# Mutational analysis of a minibinder against a FeoA-like protein

The target is a bacterial ferrous iron transporter FeoA-like domain-containing protein.

Target sequence: MPVSALQPSSECIIRSLGPDEKIAQRLAQMGVLPGTQLRIIRVAPLGSTIEVKDVQGQSFALRQKELEAMTCDPVAMPLVSELLMLGLTYRVRSLLGGKTFHLRMERKGLTKGELIQIRKTGTNPISVYLVDQDRQVELGGGEARKIIVEVISHEPRD

Starting binder sequence: GYEEYMKYVERQSKISLKIAKKIVKEYMKIFGAEYAELALFYEPDEENDALEIFIVVNFFDKDDNFIRPIKIQFIFNPDGSLDIYVHQ

The predicted pose of the binder on its target:
Amino acid sequence: MPVSALQPSSECIIRSLGPDEKIAQRLAQMGVLPGTQLRIIRVAPLGSTIEVKDVQGQSFALRQKELEAMTCDPVAMPLVSELLMLGLTYRVRSLLGGKTFHLRMERKGLTKGELIQIRKTGTNPISVYLVDQDRQVELGGGEARKIIVEVISHEPRD
Amino acid sequence: GYEEYMKYVERQSKISLKIAKKIVKEYMKIFGAEYAELALFYEPDEENDALEIFIVVNFFDKDDNFIRPIKIQFIFNPDGSLDIYVHQ
């Protein structure tokens, strides 16, 4: 999928730099290769420019021609992401926000590493099943926006 | 409303770019850069009633090789003060 389809706090692994050798060379010089993991930090108005951060913590900008050339695989996203699929298992990667939010999520059983499944999306509240605790939790959109979940890869055996 | 706020963002963006171009010119000398590309982002900080503007700069040499980036952060406070931070 295109990198421009991701929202802030999402992470992806770059799949392809596209067919244009000049664009691919520039991306490579910035440290962006197939397999590179990037976090989306900020999206400019109109979505033509995105600030990303690499695993070393360096932030740089990607512009429209670079964004149009690249494809990526999402590996982490906010719990309000349209990319979330019902019935798949995700892992809580991180909680944004301060101490009060962290304590509230801990009381609900939502801490880093927790395995969850999405039961209901698109409206308030968002319904989440806690796999290891075998119980359901409801979240407001503001709460879910602060919960970053990671994709658990489950490749079929063929 | 929204239109008035966006006019405010546009004004502060122009101020930020004007200052950023001066900072970038000095960093171009330090890095041996031939040119730079500037990308502007804005973020409301509702908690502090402030506007943040980030200008992410990519520096390039005469052969179009990427040298490095910097990020310039502008904080427009409600009291009218402006804080500027450069992150390398």

All structures and outcomes here are computed predictions, not laboratory measurements.

## Variant 1: p.Glu3Lys/p.Phe41Met

With p.Glu3Lys/p.Phe41Met, predicted affinity decreases sharply from that of the starting design, which remains the parent (the best design so far). Binder Glu3, in helix 1, has no stable target contact, whereas Phe41, in strand 1, lies against target Arg42, Val43, Ala44, Thr49, Ile50 and Glu51. The variant cannot be placed reliably on the target. A flexible methionine may cover this broad patch less well than a ring, although neither mutation is tested alone.

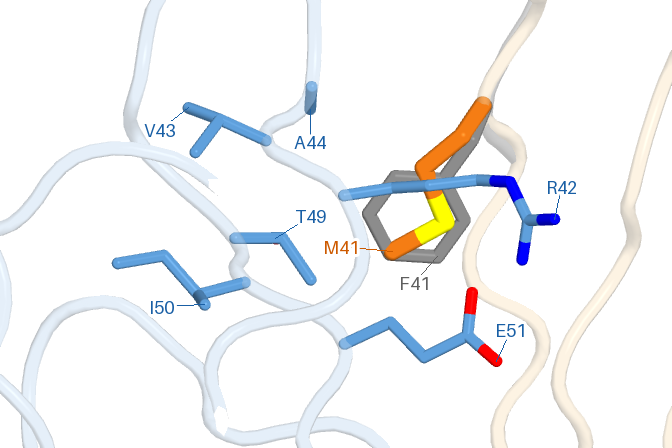
Binder p.Phe41Met, with the old side chain in gray, the new one in orange, and target Arg42, Val43, Ala44, Thr49, Ile50 and Glu51 in blue. These views use one predicted model apiece and draw its polar contacts as dashes; some don't hold up in repeat predictions, and the text doesn't count them.

## Variant 2: p.Tyr35Leu/p.Pro69Leu

The pair p.Tyr35Leu/p.Pro69Leu is predicted to be strongly deleterious and is dropped. In the parent, Tyr35 of strand 1 hydrogen-bonds to target Arg26, and Pro69 of strand 3 rests against target Gln58, Ser59 and Phe60. Leucine offers neither tyrosine's hydroxyl nor proline's compact ring, but no dependable complex emerges to show which difference matters.

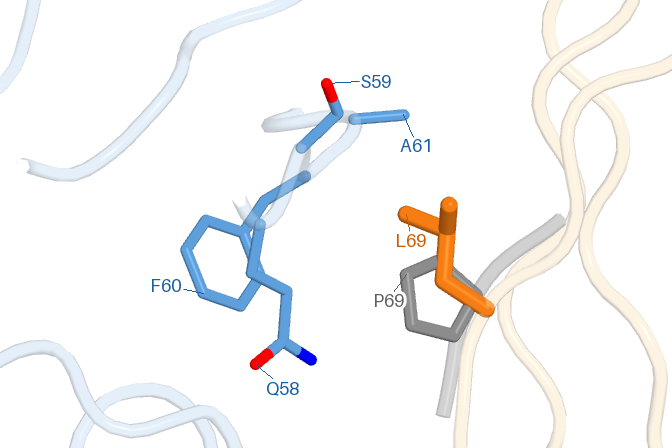
Binder p.Pro69Leu beside target Gln58, Ser59, Phe60 and Ala61.

## Variant 3: p.Phe66Tyr/p.Lys71His

The p.Phe66Tyr/p.Lys71His variant is a much poorer predicted binder, so the parent stands. Binder Phe66, in a loop, contacts target helix residues Gln29 and Met30. Binder Lys71, in strand 3, forms a salt bridge with target Glu51 while sitting near the like charge of Arg42. The variant's binding mode is uncertain. Histidine, shorter and mostly uncharged, probably cannot keep the bridge, though the new tyrosine hydroxyl could also contribute.

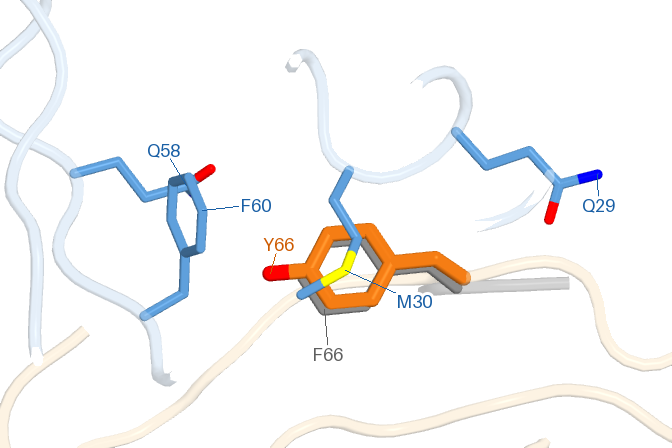
Binder p.Phe66Tyr with target Gln29, Met30, Gln58 and Phe60.

## Variant 4: p.Ser16Ala/p.Tyr35Asn

With p.Ser16Ala/p.Tyr35Asn, predicted affinity increases, and this variant becomes the parent. Binder position 16, in helix 1, has no persistent target contact before or after. Asn35 gives up the tyrosine's hydrogen bond to target Arg26, which gains a salt bridge with binder Asp64. The smaller residue may free the arginine to reach this partner, and alanine may stabilize the helix, but their contributions cannot be separated.

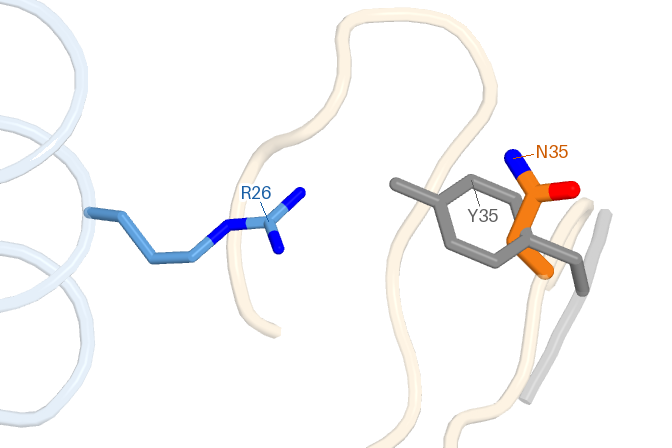
Binder p.Tyr35Asn and target Arg26.

## Variant 5: p.Val56Phe/p.Phe60Leu

Combining p.Val56Phe/p.Phe60Leu in strand 2 gives a poorer predicted binder, which is set aside. Binder Phe56 keeps valine's contacts with target Glu51, Phe60 and Ala61 and adds Ser59, while binder Leu60 retains target Arg26 but loses Met30.

Elsewhere, gains include a backbone hydrogen bond between binder Asp64 and target Arg26. Losses include binder Asn58's hydrogen bond to the target Ala61 backbone and binder Pro69's contact with target Gln58. The bulky ring at 56 may displace its neighbours, although the paired mutations leave the cause open.

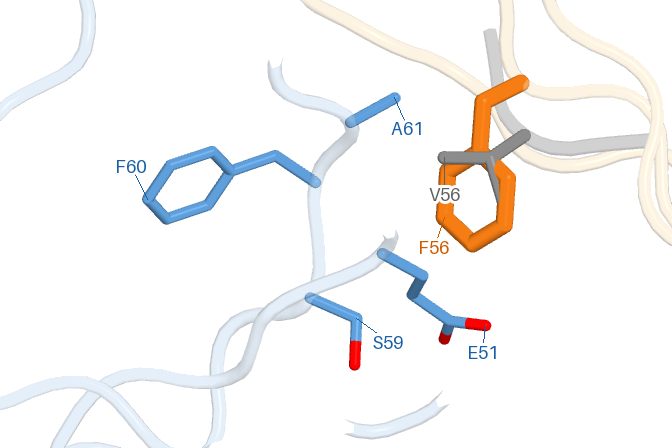
Binder p.Val56Phe among target Glu51, Ser59, Phe60 and Ala61.

## Variant 6: p.Glu43Asn/p.Phe66Tyr

After p.Glu43Asn/p.Phe66Tyr, predicted affinity decreases greatly, and neither mutation is kept. Binder Glu43, in strand 1, lies against target Arg42 and forms a salt bridge with it; the shorter, neutral asparagine only grazes it. Binder Tyr66 still contacts target Gln29 and Met30 and adds a backbone hydrogen bond to Gln29. The lost charge pair is a plausible cause, but tyrosine, also present in variant 3, may carry its own cost.

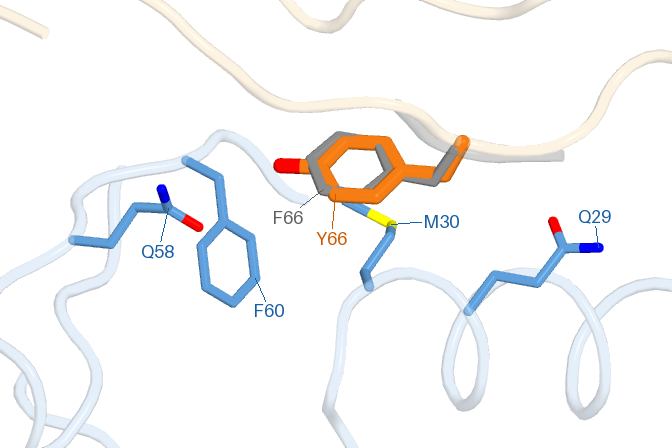
Binder p.Phe66Tyr near target Gln29, Met30, Gln58 and Phe60.

## Variant 7: p.Val56Ile

The single mutation p.Val56Ile is predicted to be deleterious, so valine stays. Isoleucine touches the same target residues, Glu51, Phe60 and Ala61, but binder Pro69 loses contact with target Ser59. Together with variant 5, this suggests a closely fitted site with little room for even one extra carbon.

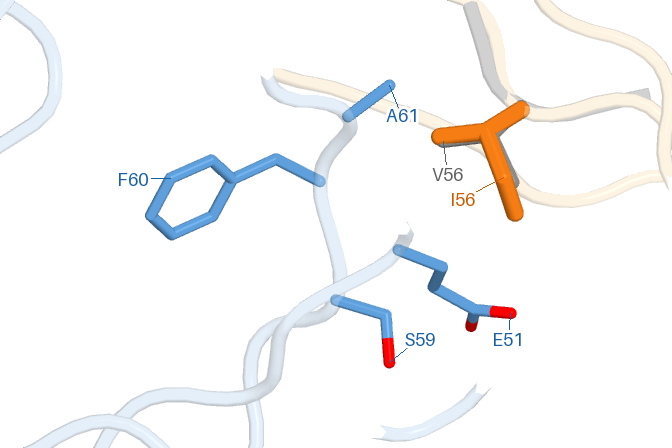
Binder p.Val56Ile with target Glu51, Ser59, Phe60 and Ala61.

## Variant 8: p.Phe60Met

The mutation p.Phe60Met is predicted to be beneficial and is carried into the parent. Binder Phe60 contacts target Arg26 and Met30, whereas methionine contacts only Arg26. Meanwhile, binder Asp64 gains a backbone hydrogen bond to that arginine. A flexible side chain may let the neighbouring loop settle against the target helix. Similar changes accompany Leu60 in variant 5, however, so they do not guarantee a net gain.

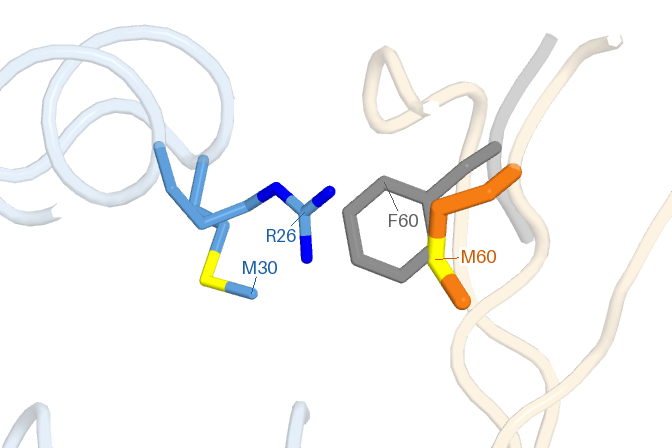
Binder p.Phe60Met beside target Arg26 and Met30.

## Variant 9: p.Asp64Gly

With p.Asp64Gly, predicted affinity decreases, and the parent is unchanged. This loop aspartate holds target Arg26 through a salt bridge and a backbone hydrogen bond. Glycine only brushes target Arg26 and Gln29, and binder Met60 also loses its contact with Arg26. Removing the carboxylate and loosening the backbone probably unsettles this whole cluster.

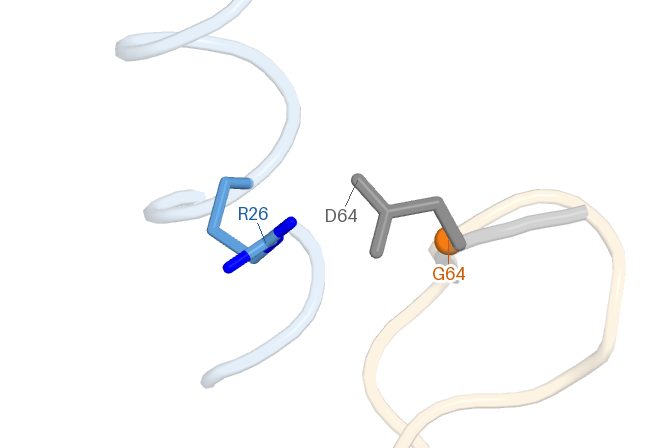
Binder p.Asp64Gly and target Arg26.

## Variant 10: p.Pro69Gln

Introducing p.Pro69Gln yields a far poorer predicted binder, so proline is retained. Glutamine exchanges packing against target Gln58 and Phe60 for a hydrogen bond to the Ser59 backbone. Binder Asp64 gains a salt bridge with target Arg63, but binder Phe41, Phe54 and Val56 lose contact with target Thr49, Arg42 and Glu51, respectively. The new polar bonds apparently cannot make up for packing lost across the strands.

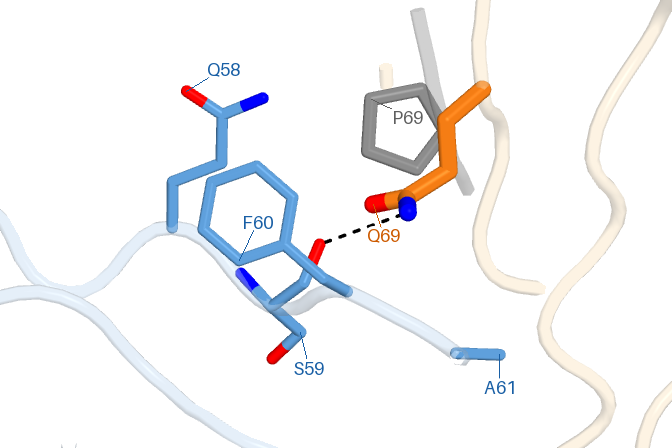
Binder p.Pro69Gln alongside target Gln58, Ser59, Phe60 and Ala61.

## Variant 11: p.Glu37Phe/p.Phe66Ile

Together, p.Glu37Phe/p.Phe66Ile are predicted to be highly deleterious and are discarded. In the parent, Glu37 of strand 1 forms a salt bridge with target Arg63, while Phe66 contacts target Gln29 and Met30, with a backbone hydrogen bond to Gln29. The variant has no trustworthy bound structure. Losing the charge at 37, the flat ring at 66, or both could be responsible.

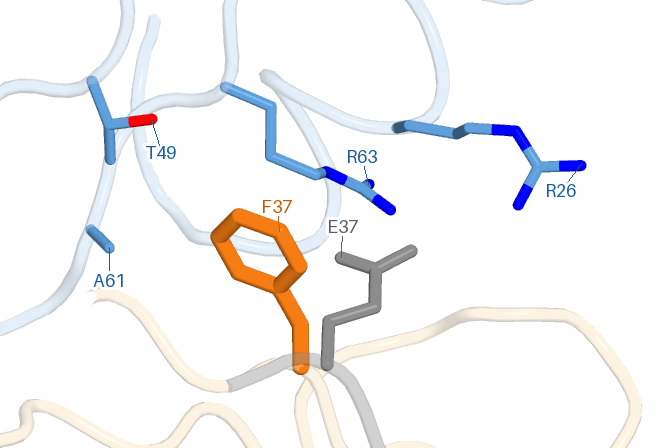
Binder p.Glu37Phe with target Arg26, Thr49, Ala61 and Arg63.

## Variant 12: p.Glu43Gln/p.Lys71Tyr

For p.Glu43Gln/p.Lys71Tyr, predicted affinity decreases steeply, leaving the parent in place. The mutations remove the binder's charges from its salt bridges with target Arg42 and Glu51, and no reliable complex is predicted. Glutamine nearly matches glutamate in shape, which hints that charge matters, but the bulky tyrosine could also explain the result.

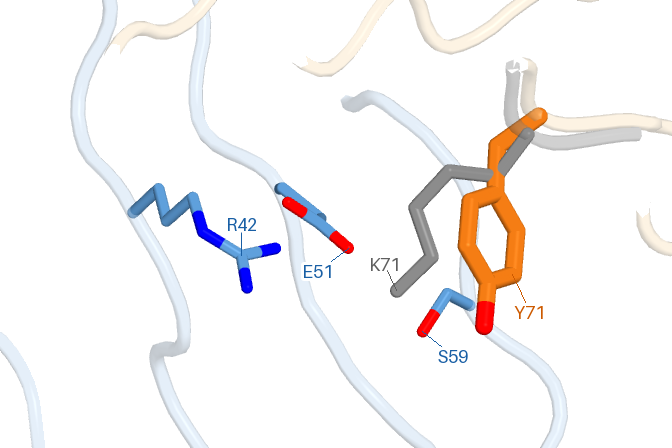
Binder p.Lys71Tyr near target Arg42, Glu51 and Ser59.

## Variant 13: p.Phe54Gln

The p.Phe54Gln variant is a much poorer predicted binder and is not adopted. At this strand 2 position, both side chains lie against target Arg42, so the contacts alone do not explain the drop. An aromatic face may offer the arginine a cation–π interaction, or support the binder's fold, in a way that an amide cannot.

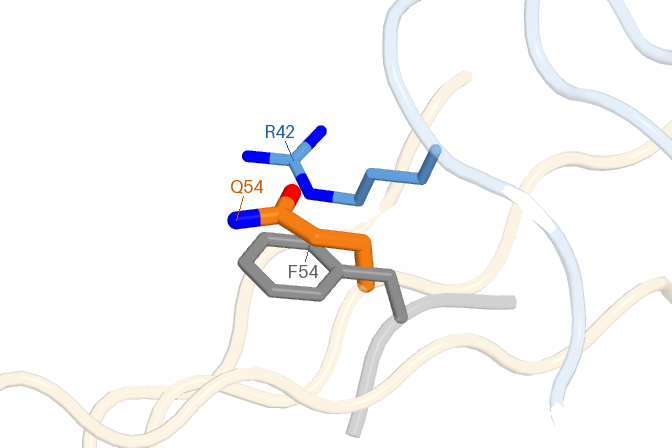
Binder p.Phe54Gln beside target Arg42.

## Variant 14: p.Glu37Leu/p.Phe66Met

The combination p.Glu37Leu/p.Phe66Met is predicted to be severely deleterious, and the parent remains. Binder Leu37 still touches target Arg63 but cannot form the salt bridge. Binder Met66 keeps target Met30 and trades Gln29 for target Phe60.

Nearby, binder Met60 moves from target Arg26 to Met30. Hydrogen bonds from binder Asp64 and Asn65 to the target helix disappear, although binder Asp63 gains a backbone bond to target Gln29. Both the missing charge and the rearranged loop contacts may contribute.

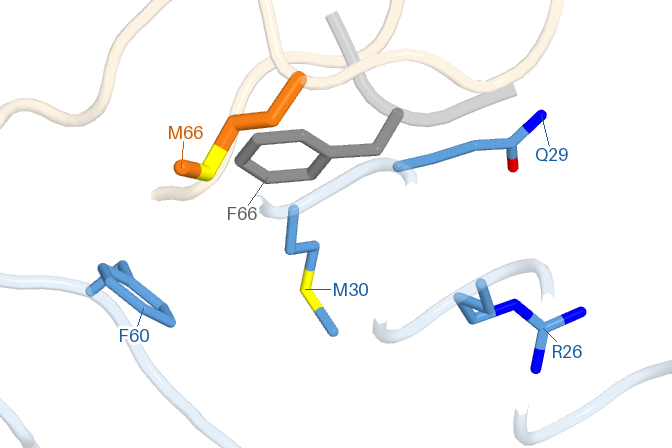
Binder p.Phe66Met among target Arg26, Gln29, Met30 and Phe60.

## Variant 15: p.Asn58Gln

Introducing p.Asn58Gln in strand 2 gives a better predicted binder, which becomes the parent. Glutamine preserves the hydrogen bond to the target Ala61 backbone and also packs against that residue. Binder Lys71 gains a hydrogen bond to target Ser59, while binder Glu43 loses its packing with target Arg42 but keeps the salt bridge. The extra methylene seems to improve the fit without sacrificing the amide's bond.

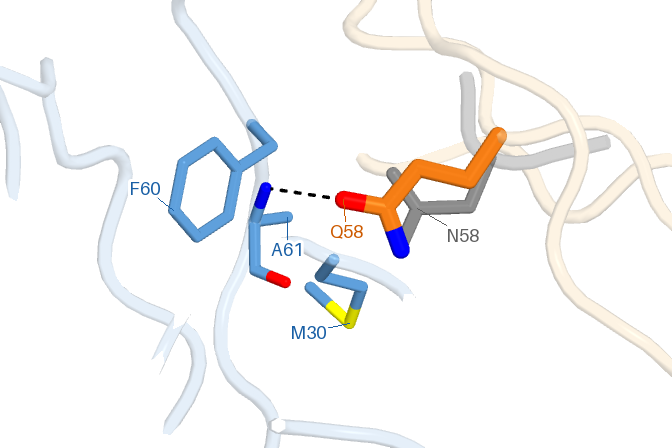
Binder p.Asn58Gln with target Met30, Phe60 and Ala61.

## The resulting design: p.Ser16Ala/p.Tyr35Asn/p.Asn58Gln/p.Phe60Met

Variant 15, which inherits the mutations of variants 4 and 8, is the best overall and a far better predicted binder than the starting design.

Final binder sequence: GYEEYMKYVERQSKIALKIAKKIVKEYMKIFGAENAELALFYEPDEENDALEIFIVVQFMDKDDNFIRPIKIQFIFNPDGSLDIYVHQ

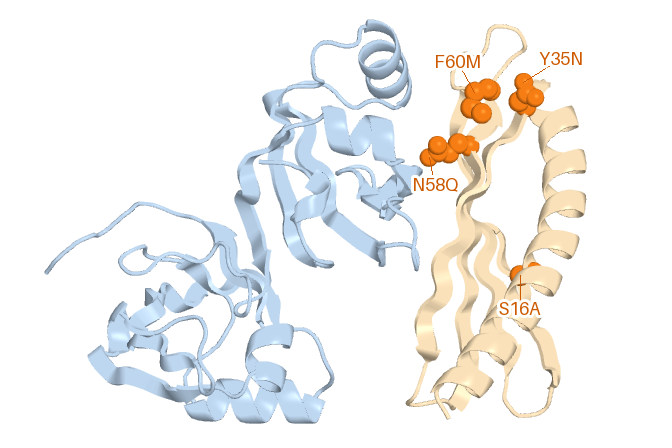
The final complex, with the target in pale blue, the binder in pale orange, and side chains that differ from the start as orange spheres.

## What the predictions favor

Against the target's strands, the predictions favor aromatic residues at binder positions 41 and 54, a small valine at 56 and proline at 69. Glutamine at binder position 58 suits target Ala61. Single mutations support all of these preferences except Phe41.

At the target's helix, they favor a flexible methionine at binder position 60 and aspartate at 64, both engaging target Arg26. Evidence from paired mutations is less direct, but supports asparagine at 35 together with alanine at 16, and keeping Phe66 against target Gln29 and Met30. It also supports complementary charges: binder Glu37, Glu43 and Lys71 opposite target Arg63, Arg42 and Glu51, respectively.

For higher predicted affinity, avoid neutralizing these salt bridges, enlarging binder position 56, or replacing the rings at 54 and 69 with a flexible polar side chain such as glutamine.